Antibody substitutions against a PadR domain protein

The target is a transcription regulator PadR N-terminal domain-containing protein from Bacillota.

Target sequence: MAYNGGPMTEAMYYVLLALMRPNHGYQLMHAITEVSNDRLKMGPGTLYGVLSRMQKDGLILLAEDDGRRKTYQITPKGEHALRIEYGRLKALIEDSSILREVDEDE

Starting antibody Fv, with heavy and light chains each numbered sequentially: VH: EVQLQESGAELVRPGTSVKMSCKAAGYTFTDYLMGWVKQRPGHGLEWIGDIVFIGGVTNYNEKFKGKATLTADTSSSTAYMQLSSLTSEDSALYYCAREAIRDNVYADYWGQGTLVTVSA VL: DIVMTQSPASLSASVGETVTITCRASENINKWLTWYQQKQGKSPQLLVYNAKNLAEGVPSRFSGSGSGTQFSLKINSLQPEDFGSYYCQHYSRLLLTFGTGTKLEIK

Co-folded model of the target and the binder:
Amino acid sequence: MAYNGGPMTEAMYYVLLALMRPNHGYQLMHAITEVSNDRLKMGPGTLYGVLSRMQKDGLILLAEDDGRRKTYQITPKGEHALRIEYGRLKALIEDSSILREVDEDE
Amino acid sequence: EVQLQESGAELVRPGTSVKMSCKAAGYTFTDYLMGWVKQRPGHGLEWIGDIVFIGGVTNYNEKFKGKATLTADTSSSTAYMQLSSLTSEDSALYYCAREAIRDNVYADYWGQGTLVTVSA
Amino acid sequence: DIVMTQSPASLSASVGETVTITCRASENINKWLTWYQQKQGKSPQLLVYNAKNLAEGVPSRFSGSGSGTQFSLKINSLQPEDFGSYYCQHYSRLLLTFGTGTKLEIK
Repeated sequence: MAYNGGPMTEAMYYVLLALMRPNHGYQLMHAITEVSNDRLKMGPGTLYGVLSRMQKDGLILLAEDDGRRKTYQITPKGEHALRIEYGRLKALIEDSSILREVDEDE
Repeated sequence: EVQLQESGAELVRPGTSVKMSCKAAGYTFTDYLMGWVKQRPGHGLEWIGDIVFIGGVTNYNEKFKGKATLTADTSSSTAYMQLSSLTSEDSALYYCAREAIRDNVYADYWGQGTLVTVSA
Repeated sequence: DIVMTQSPASLSASVGETVTITCRASENINKWLTWYQQKQGKSPQLLVYNAKNLAEGVPSRFSGSGSGTQFSLKINSLQPEDFGSYYCQHYSRLLLTFGTGTKLEIK
């Protein structure tokens, strides 16, 4: 992961985006699909595996567990990691100016 | 050692702009954010916003949108804040502070402050 | 926006006394609260993070406590160098706010 263990995966990135507001597993799957414009659809097993890992790493926390639903939210560490990764991605695009010049040619 | 060195005091006229700087030293500054805080005499502290050095990604307190513009220059390890359309309410001491949430600490080091005085 | 309200706004105390400053958040901020100390004419300095963890070099007479919406900073056996202003700040959301501040004056 970018914060400690290498680059953030796309799945982790979209989970953090979707958890900028507290959410639970059923709604969270739909939120991830929506925020990624249908490019990432995550099944329950994969989602809960990613959530478990991200919780261990301190990027998210379990905000509520009423026995039927587990509601997660992003932590300040998770928001920090998301903003750093966004900045890195933005810089990569800006560094790629030769690709924009090629695309602008007739 | 971590050091944040801010630019010197500014005496400016209403309606003009001012740009101040915060030079970071003694750490890998691209791993952290730089925050900016306003303190008026006899008032408390107000968070203005912060910036990610790589990519220049900003987040602003809504109160300061349109007033403050944050930028950063990674090659010189320097963060900047520009205040526009100055009024007497902008007369204040302005701090930069390193935001270190990745280390479980929010703002652990602060600059010495830049005093801005807006005078007709 | 999360409003951070400190109490008292000012406080006078003698060396050797124990004082407590409180900070209330308008909504749950978990443990994501920092205390700063600002001595007259100086920059703020980190005192406590994550509600209860002392920053490096901070004397053990300082202690932070609380979670959720209610937080306290306690100073045991007040020393002359402890006077100044104290601010809490939350970082549980992207829009950060400071507490209203508490001025501690030595009698």

Structures and binding changes alike are computed, not measured, and reflect how a prediction model judges each variant's interface.

What happens on changing heavy aspartate 50 to threonine and heavy isoleucine 51 to tryptophan?

Prediction: Modelled affinity falls sharply, and the mutant cannot be placed reliably on the target. Heavy Asp50 forms a salt bridge with target Arg83 that neutral threonine cannot make. Heavy Ile51 has no consistent contact, but a bulky tryptophan could distort its loop, so either substitution may contribute.

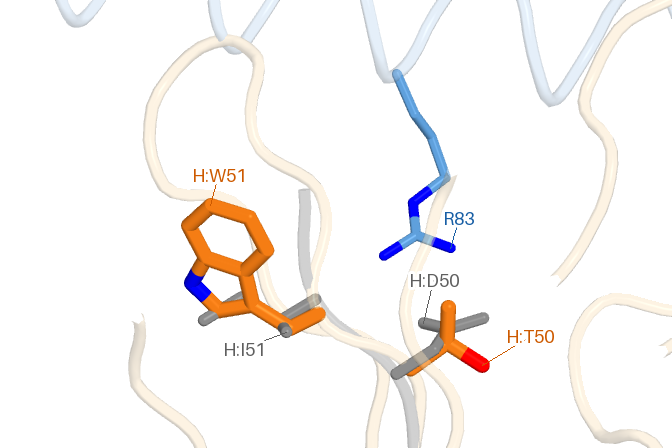
Heavy aspartate 50 to threonine and isoleucine 51 to tryptophan are overlaid on the earlier pose near target Arg83, with old side chains gray, new ones orange and the target blue. Throughout, dashed lines are the polar contacts of just the one model drawn; the text counts only contacts that most of the models share.

What about heavy aspartate 31 to asparagine with heavy leucine 33 to isoleucine?

Prediction: This mutant is expected to be a weaker binder than the incumbent, the best design so far. Heavy Asn31 meets target Asn4, while heavy residue 33 trades target Ile84 for His80 and Arg83. Light Leu94 gains target Arg83, but heavy Ile101 leaves target Pro76. The lost hydrophobic contacts may outweigh the gains.

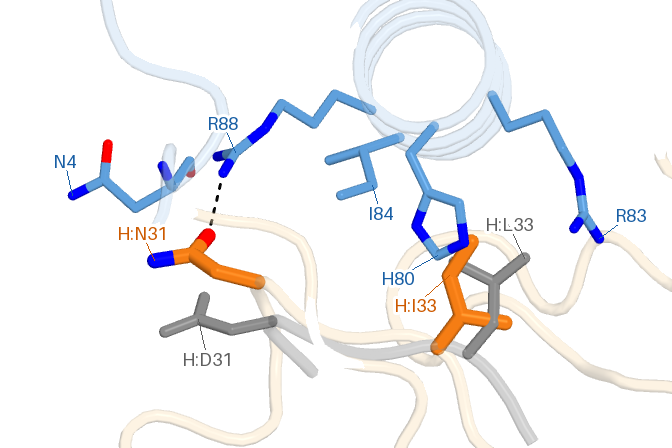
Heavy leucine 33 to isoleucine and aspartate 31 to asparagine appear with target Asn4, His80, Arg83 and Ile84.

How does heavy isoleucine 101 to phenylalanine fare with light leucine 94 to aspartate?

Prediction: The pair is predicted to diminish binding. Heavy Phe101 keeps target His80 but exchanges Pro76 for Met1. Light Asp94 gives up leucine's packing against target Met20 and, despite a backbone hydrogen bond to target Glu79, brings two negative charges together. Repulsion is a plausible cost.

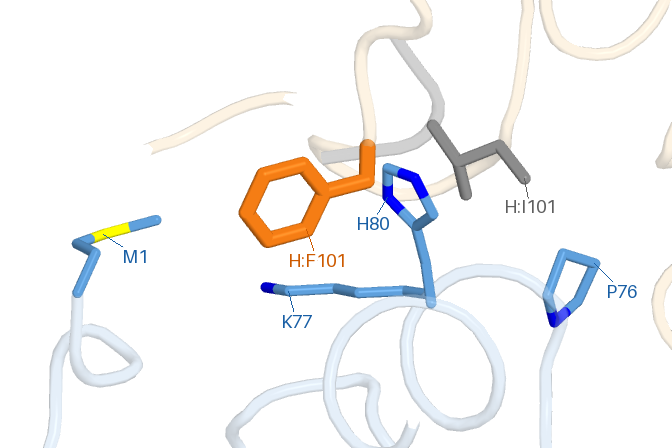
Heavy isoleucine 101 to phenylalanine is shown with target Met1, Pro76, Lys77 and His80.

What follows from heavy arginine 102 to aspartate and light serine 92 to tyrosine?

Prediction: Computed affinity holds about level, and the incumbent stays. Heavy Arg102 rests against target His80, whereas aspartate only grazes target Met1. Light residue 92 remains peripheral. New contacts, including a hydrogen bond from light Tyr91 to target Glu79, may compensate.

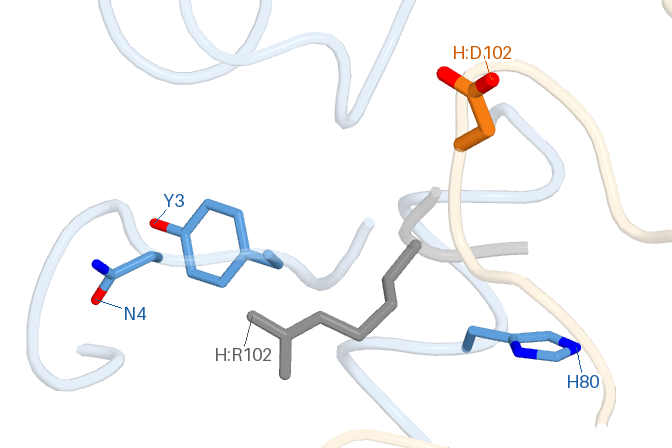
Heavy arginine 102 to aspartate is drawn with target Tyr3, Asn4 and His80.

What comes of heavy leucine 33 to glycine and heavy glycine 55 to glutamate?

Prediction: A much weaker binder is expected, with no dependable pose. Glycine removes the side chain with which heavy Leu33 covers target Ile84. Heavy Gly55 hydrogen bonds through its backbone to target Lys90, and adding a side chain might disturb that geometry despite the complementary charge.

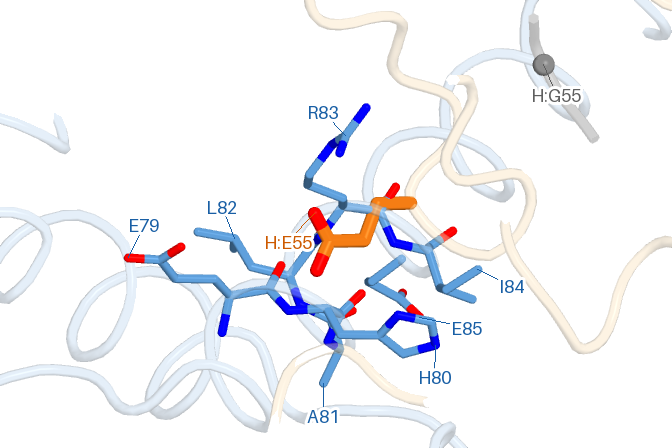
Heavy glycine 55 to glutamate is overlaid on the earlier pose, with target Glu79 through Glu85.

How about heavy aspartate 31 to glutamate with heavy threonine 58 to glutamine?

Prediction: Expected binding is essentially unchanged, and neither substitution is kept. Before and after, heavy residue 31 only brushes target His80 and Ile84, and heavy residue 58 only brushes target Arg83. Such marginal positions probably have room for similar polar side chains.

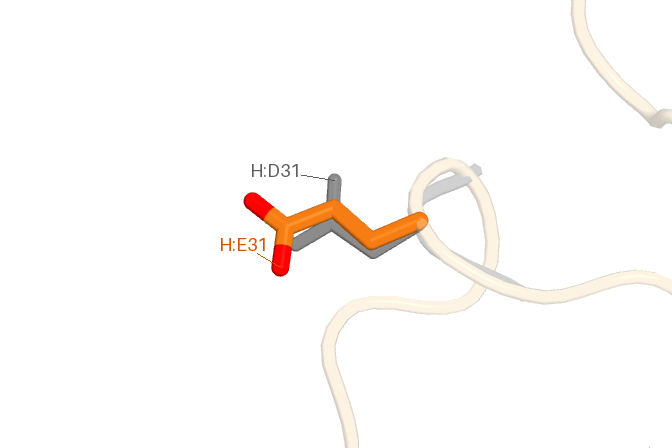
Heavy aspartate 31 to glutamate is shown with no target residue near enough to draw.

What is the effect of heavy glycine 55 to aspartate and heavy arginine 102 to serine?

Prediction: Predicted affinity falls steeply, leaving no trustworthy pose. The incumbent uses these positions to hydrogen bond with target Lys90 and lean on target His80. Since an earlier mutant tolerates losing heavy Arg102, suspicion falls more on replacing the glycine.

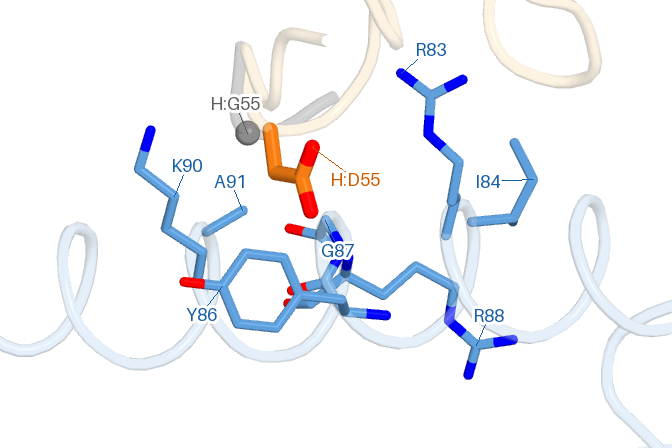
Heavy glycine 55 to aspartate is overlaid on the earlier pose near target Tyr86, Gly87 and Lys90.

What happens with heavy isoleucine 54 to serine and heavy arginine 102 to leucine?

Prediction: These substitutions are predicted to diminish binding greatly. Heavy Ile54 lies against target Arg88, and small, polar serine would offer less surface to that long side chain. Leucine may also alter the contact with target His80, but without a reliable pose the cause stays uncertain.

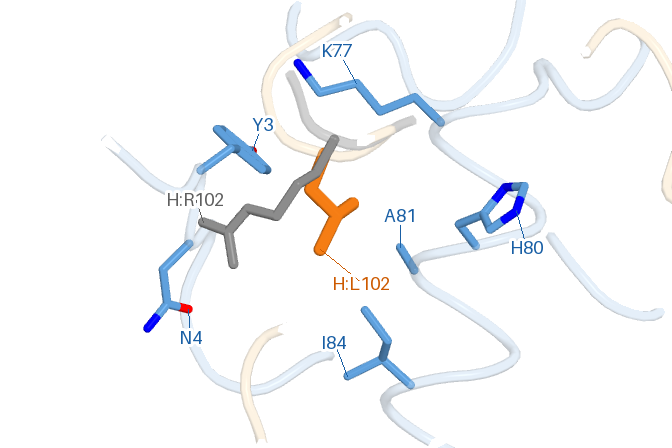
Heavy arginine 102 to leucine appears with target Tyr3, Asn4, Lys77 and His80.

What do heavy isoleucine 101 to valine and light arginine 93 to tyrosine do together?

Prediction: Predicted affinity rises, and this mutant becomes the incumbent. Heavy Val101 keeps target His80 and moves from Pro76 to Lys77, while heavy Val105 settles against target Pro76 and His80. Light Tyr93 makes a backbone hydrogen bond to target Glu79, which arginine only skims, and heavy Val57 gains one to target Arg83. The loops seem to seat better, though neither substitution can be credited alone.

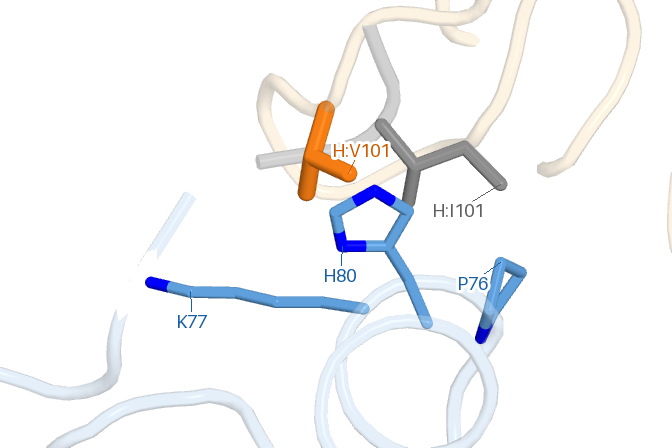
Heavy isoleucine 101 to valine is shown beside target Pro76, Lys77 and His80.

How does the incumbent respond to heavy glycine 55 to phenylalanine and light tryptophan 32 to phenylalanine?

Prediction: The mutant is expected to be a far weaker binder, and its placement is unresolved. Light Trp32 spans target Leu61, Thr75 and Pro76, a patch that a smaller ring may cover poorly. Heavy Gly55 is also replaced again, which could be enough by itself.

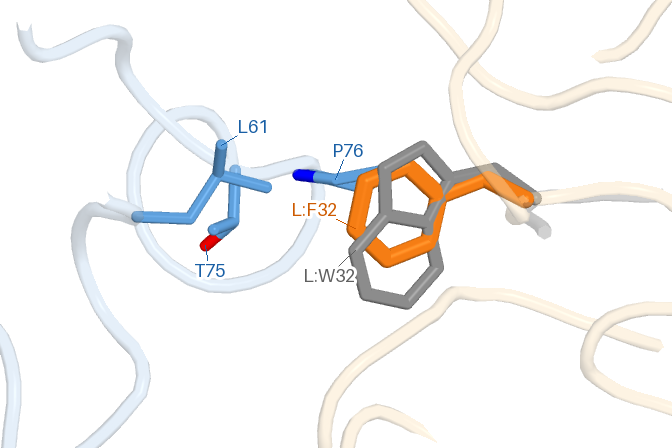
Light tryptophan 32 to phenylalanine is drawn with target Leu61, Thr75 and Pro76.

What about light serine 92 to isoleucine with light tyrosine 93 to phenylalanine?

Prediction: Modelled affinity scarcely moves, so the incumbent stands. Light Ile92 reaches target Pro76, and light Phe93 adds target Met20 and Pro22 while keeping the backbone bond to Glu79, which needs no hydroxyl. Heavy Val57 loses its bond to target Arg83 as light Tyr91 gains one. More contact brings no clear benefit here.

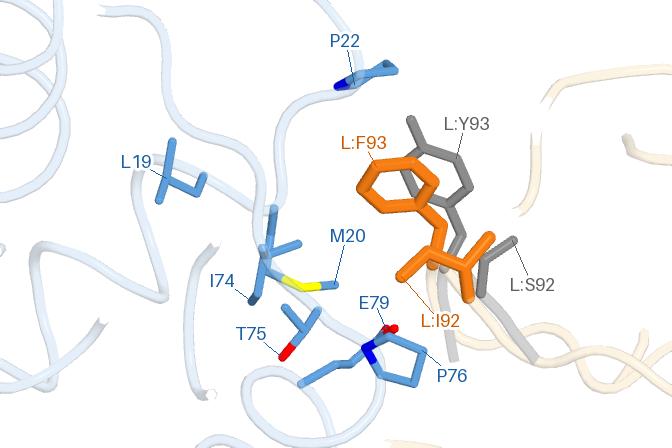
Light tyrosine 93 to phenylalanine and serine 92 to isoleucine appear with target Met20, Pro22, Pro76 and Glu79.

What results from heavy asparagine 104 to aspartate and heavy tyrosine 106 to phenylalanine?

Prediction: The pair is predicted to boost binding, and both substitutions join the incumbent. The contacts do not explain why. Heavy Asp104 touches target Pro76 less than asparagine does, and neither ring at heavy position 106 consistently meets the target.

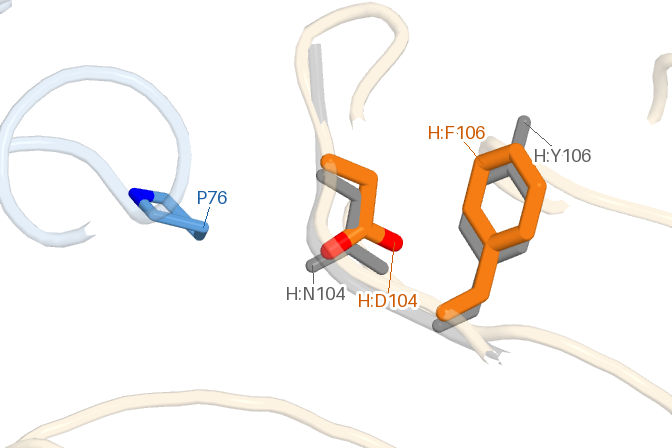
Heavy asparagine 104 to aspartate and tyrosine 106 to phenylalanine are shown with target Pro76.

How do heavy glutamate 99 to aspartate and light serine 92 to arginine fare?

Prediction: A comparable binder is expected, and the incumbent remains. Both positions make at most glancing contact, before and after. Elsewhere, heavy Ile54 gains target Gly87 and Arg88, while heavy Tyr32 loses target Met1 and heavy Leu33 loses target His80. Such shifts may cancel.

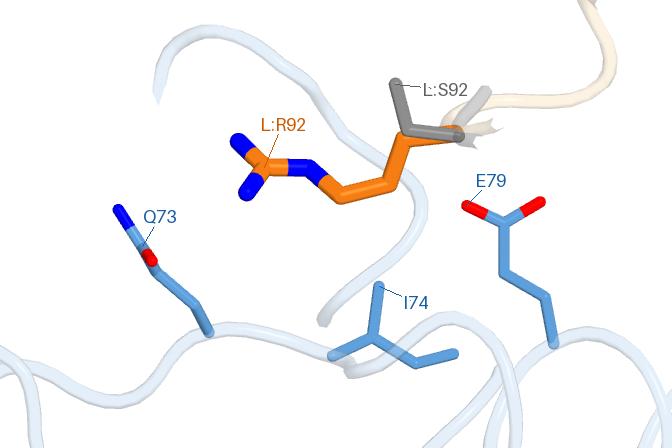
Light serine 92 to arginine is drawn near target Gln73, Ile74 and Glu79.

What comes of heavy aspartate 31 to leucine with light leucine 94 to phenylalanine?

Prediction: Computed affinity stays about the same, and neither is carried forward. Heavy residue 31 remains at the rim. Light Phe94 preserves leucine's packing against target Met20 and Arg83 and its backbone bond to Glu79, suggesting that either hydrophobic side chain suits this site.

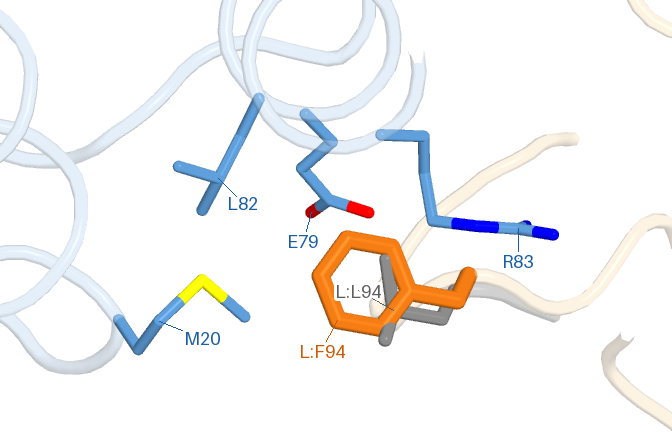
Light leucine 94 to phenylalanine appears with target Met20, Glu79, Leu82 and Arg83.

What happens on changing heavy aspartate 50 to asparagine and light serine 92 to glycine?

Prediction: Predicted affinity falls far below the incumbent's. The pose shifts, and target Arg83 loses both its salt bridge to heavy residue 50 and its hydrogen bond to heavy Val57. Light residue 92 still only grazes target Glu79. Asparagine resembles aspartate in shape, so the missing charge is the likeliest cause, although glycine could also loosen the light loop.

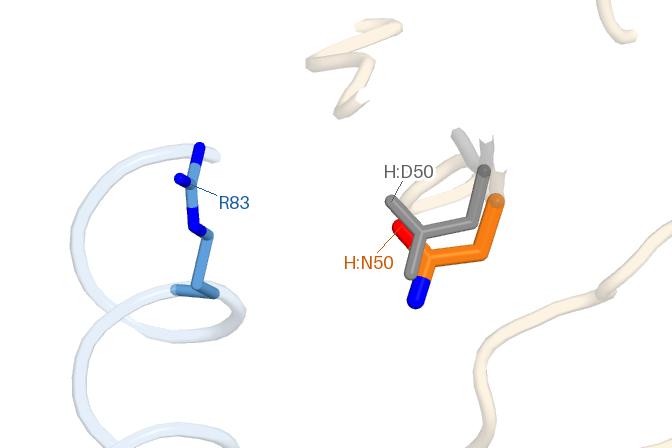
Heavy aspartate 50 to asparagine is shown with target Arg83.

The best design overall carries heavy isoleucine 101 to valine, heavy asparagine 104 to aspartate, heavy tyrosine 106 to phenylalanine and light arginine 93 to tyrosine. It is expected to be a much stronger binder than the start, with moderate confidence in its modelled interface.

Final sequence: VH: EVQLQESGAELVRPGTSVKMSCKAAGYTFTDYLMGWVKQRPGHGLEWIGDIVFIGGVTNYNEKFKGKATLTADTSSSTAYMQLSSLTSEDSALYYCAREAVRDDVFADYWGQGTLVTVSA VL: DIVMTQSPASLSASVGETVTITCRASENINKWLTWYQQKQGKSPQLLVYNAKNLAEGVPSRFSGSGSGTQFSLKINSLQPEDFGSYYCQHYSYLLLTFGTGTKLEIK

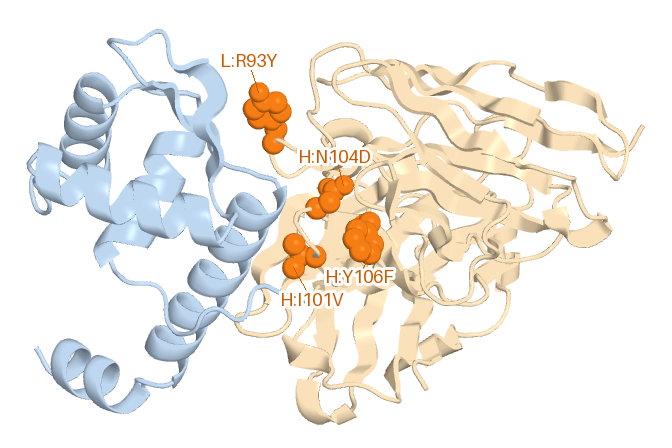
The whole final complex shows the target in pale blue and the binder in pale orange, with side chains that differ from the start as orange spheres.

The predictions favor a binder that grips the target helix from Pro76 to Lys90. They favor aspartate at heavy 50 to pair with target Arg83, glycine at heavy 55 for the backbone bond to target Lys90, and aliphatic heavy Leu33 and Val52 against target Ile84. Around target Pro76 and His80, they favor compact valines at heavy 101 and 105 and aromatic light Trp32 and Tyr91. An aromatic residue at light 93 and a hydrophobic one at light 94 suit the region of target Met20 and Glu79, where the binder's backbone supplies the hydrogen bonds. Heavy Asp104 and Phe106 are favored as a pair, while heavy 31 and light 92 appear permissive.

Because every substitution comes with a partner, what to avoid is an inference. The predictions disfavor mutants that neutralize heavy Asp50, add a side chain at heavy 55, shrink heavy Leu33, heavy Ile54 or light Trp32, or put a negative charge at light 94 beside target Glu79.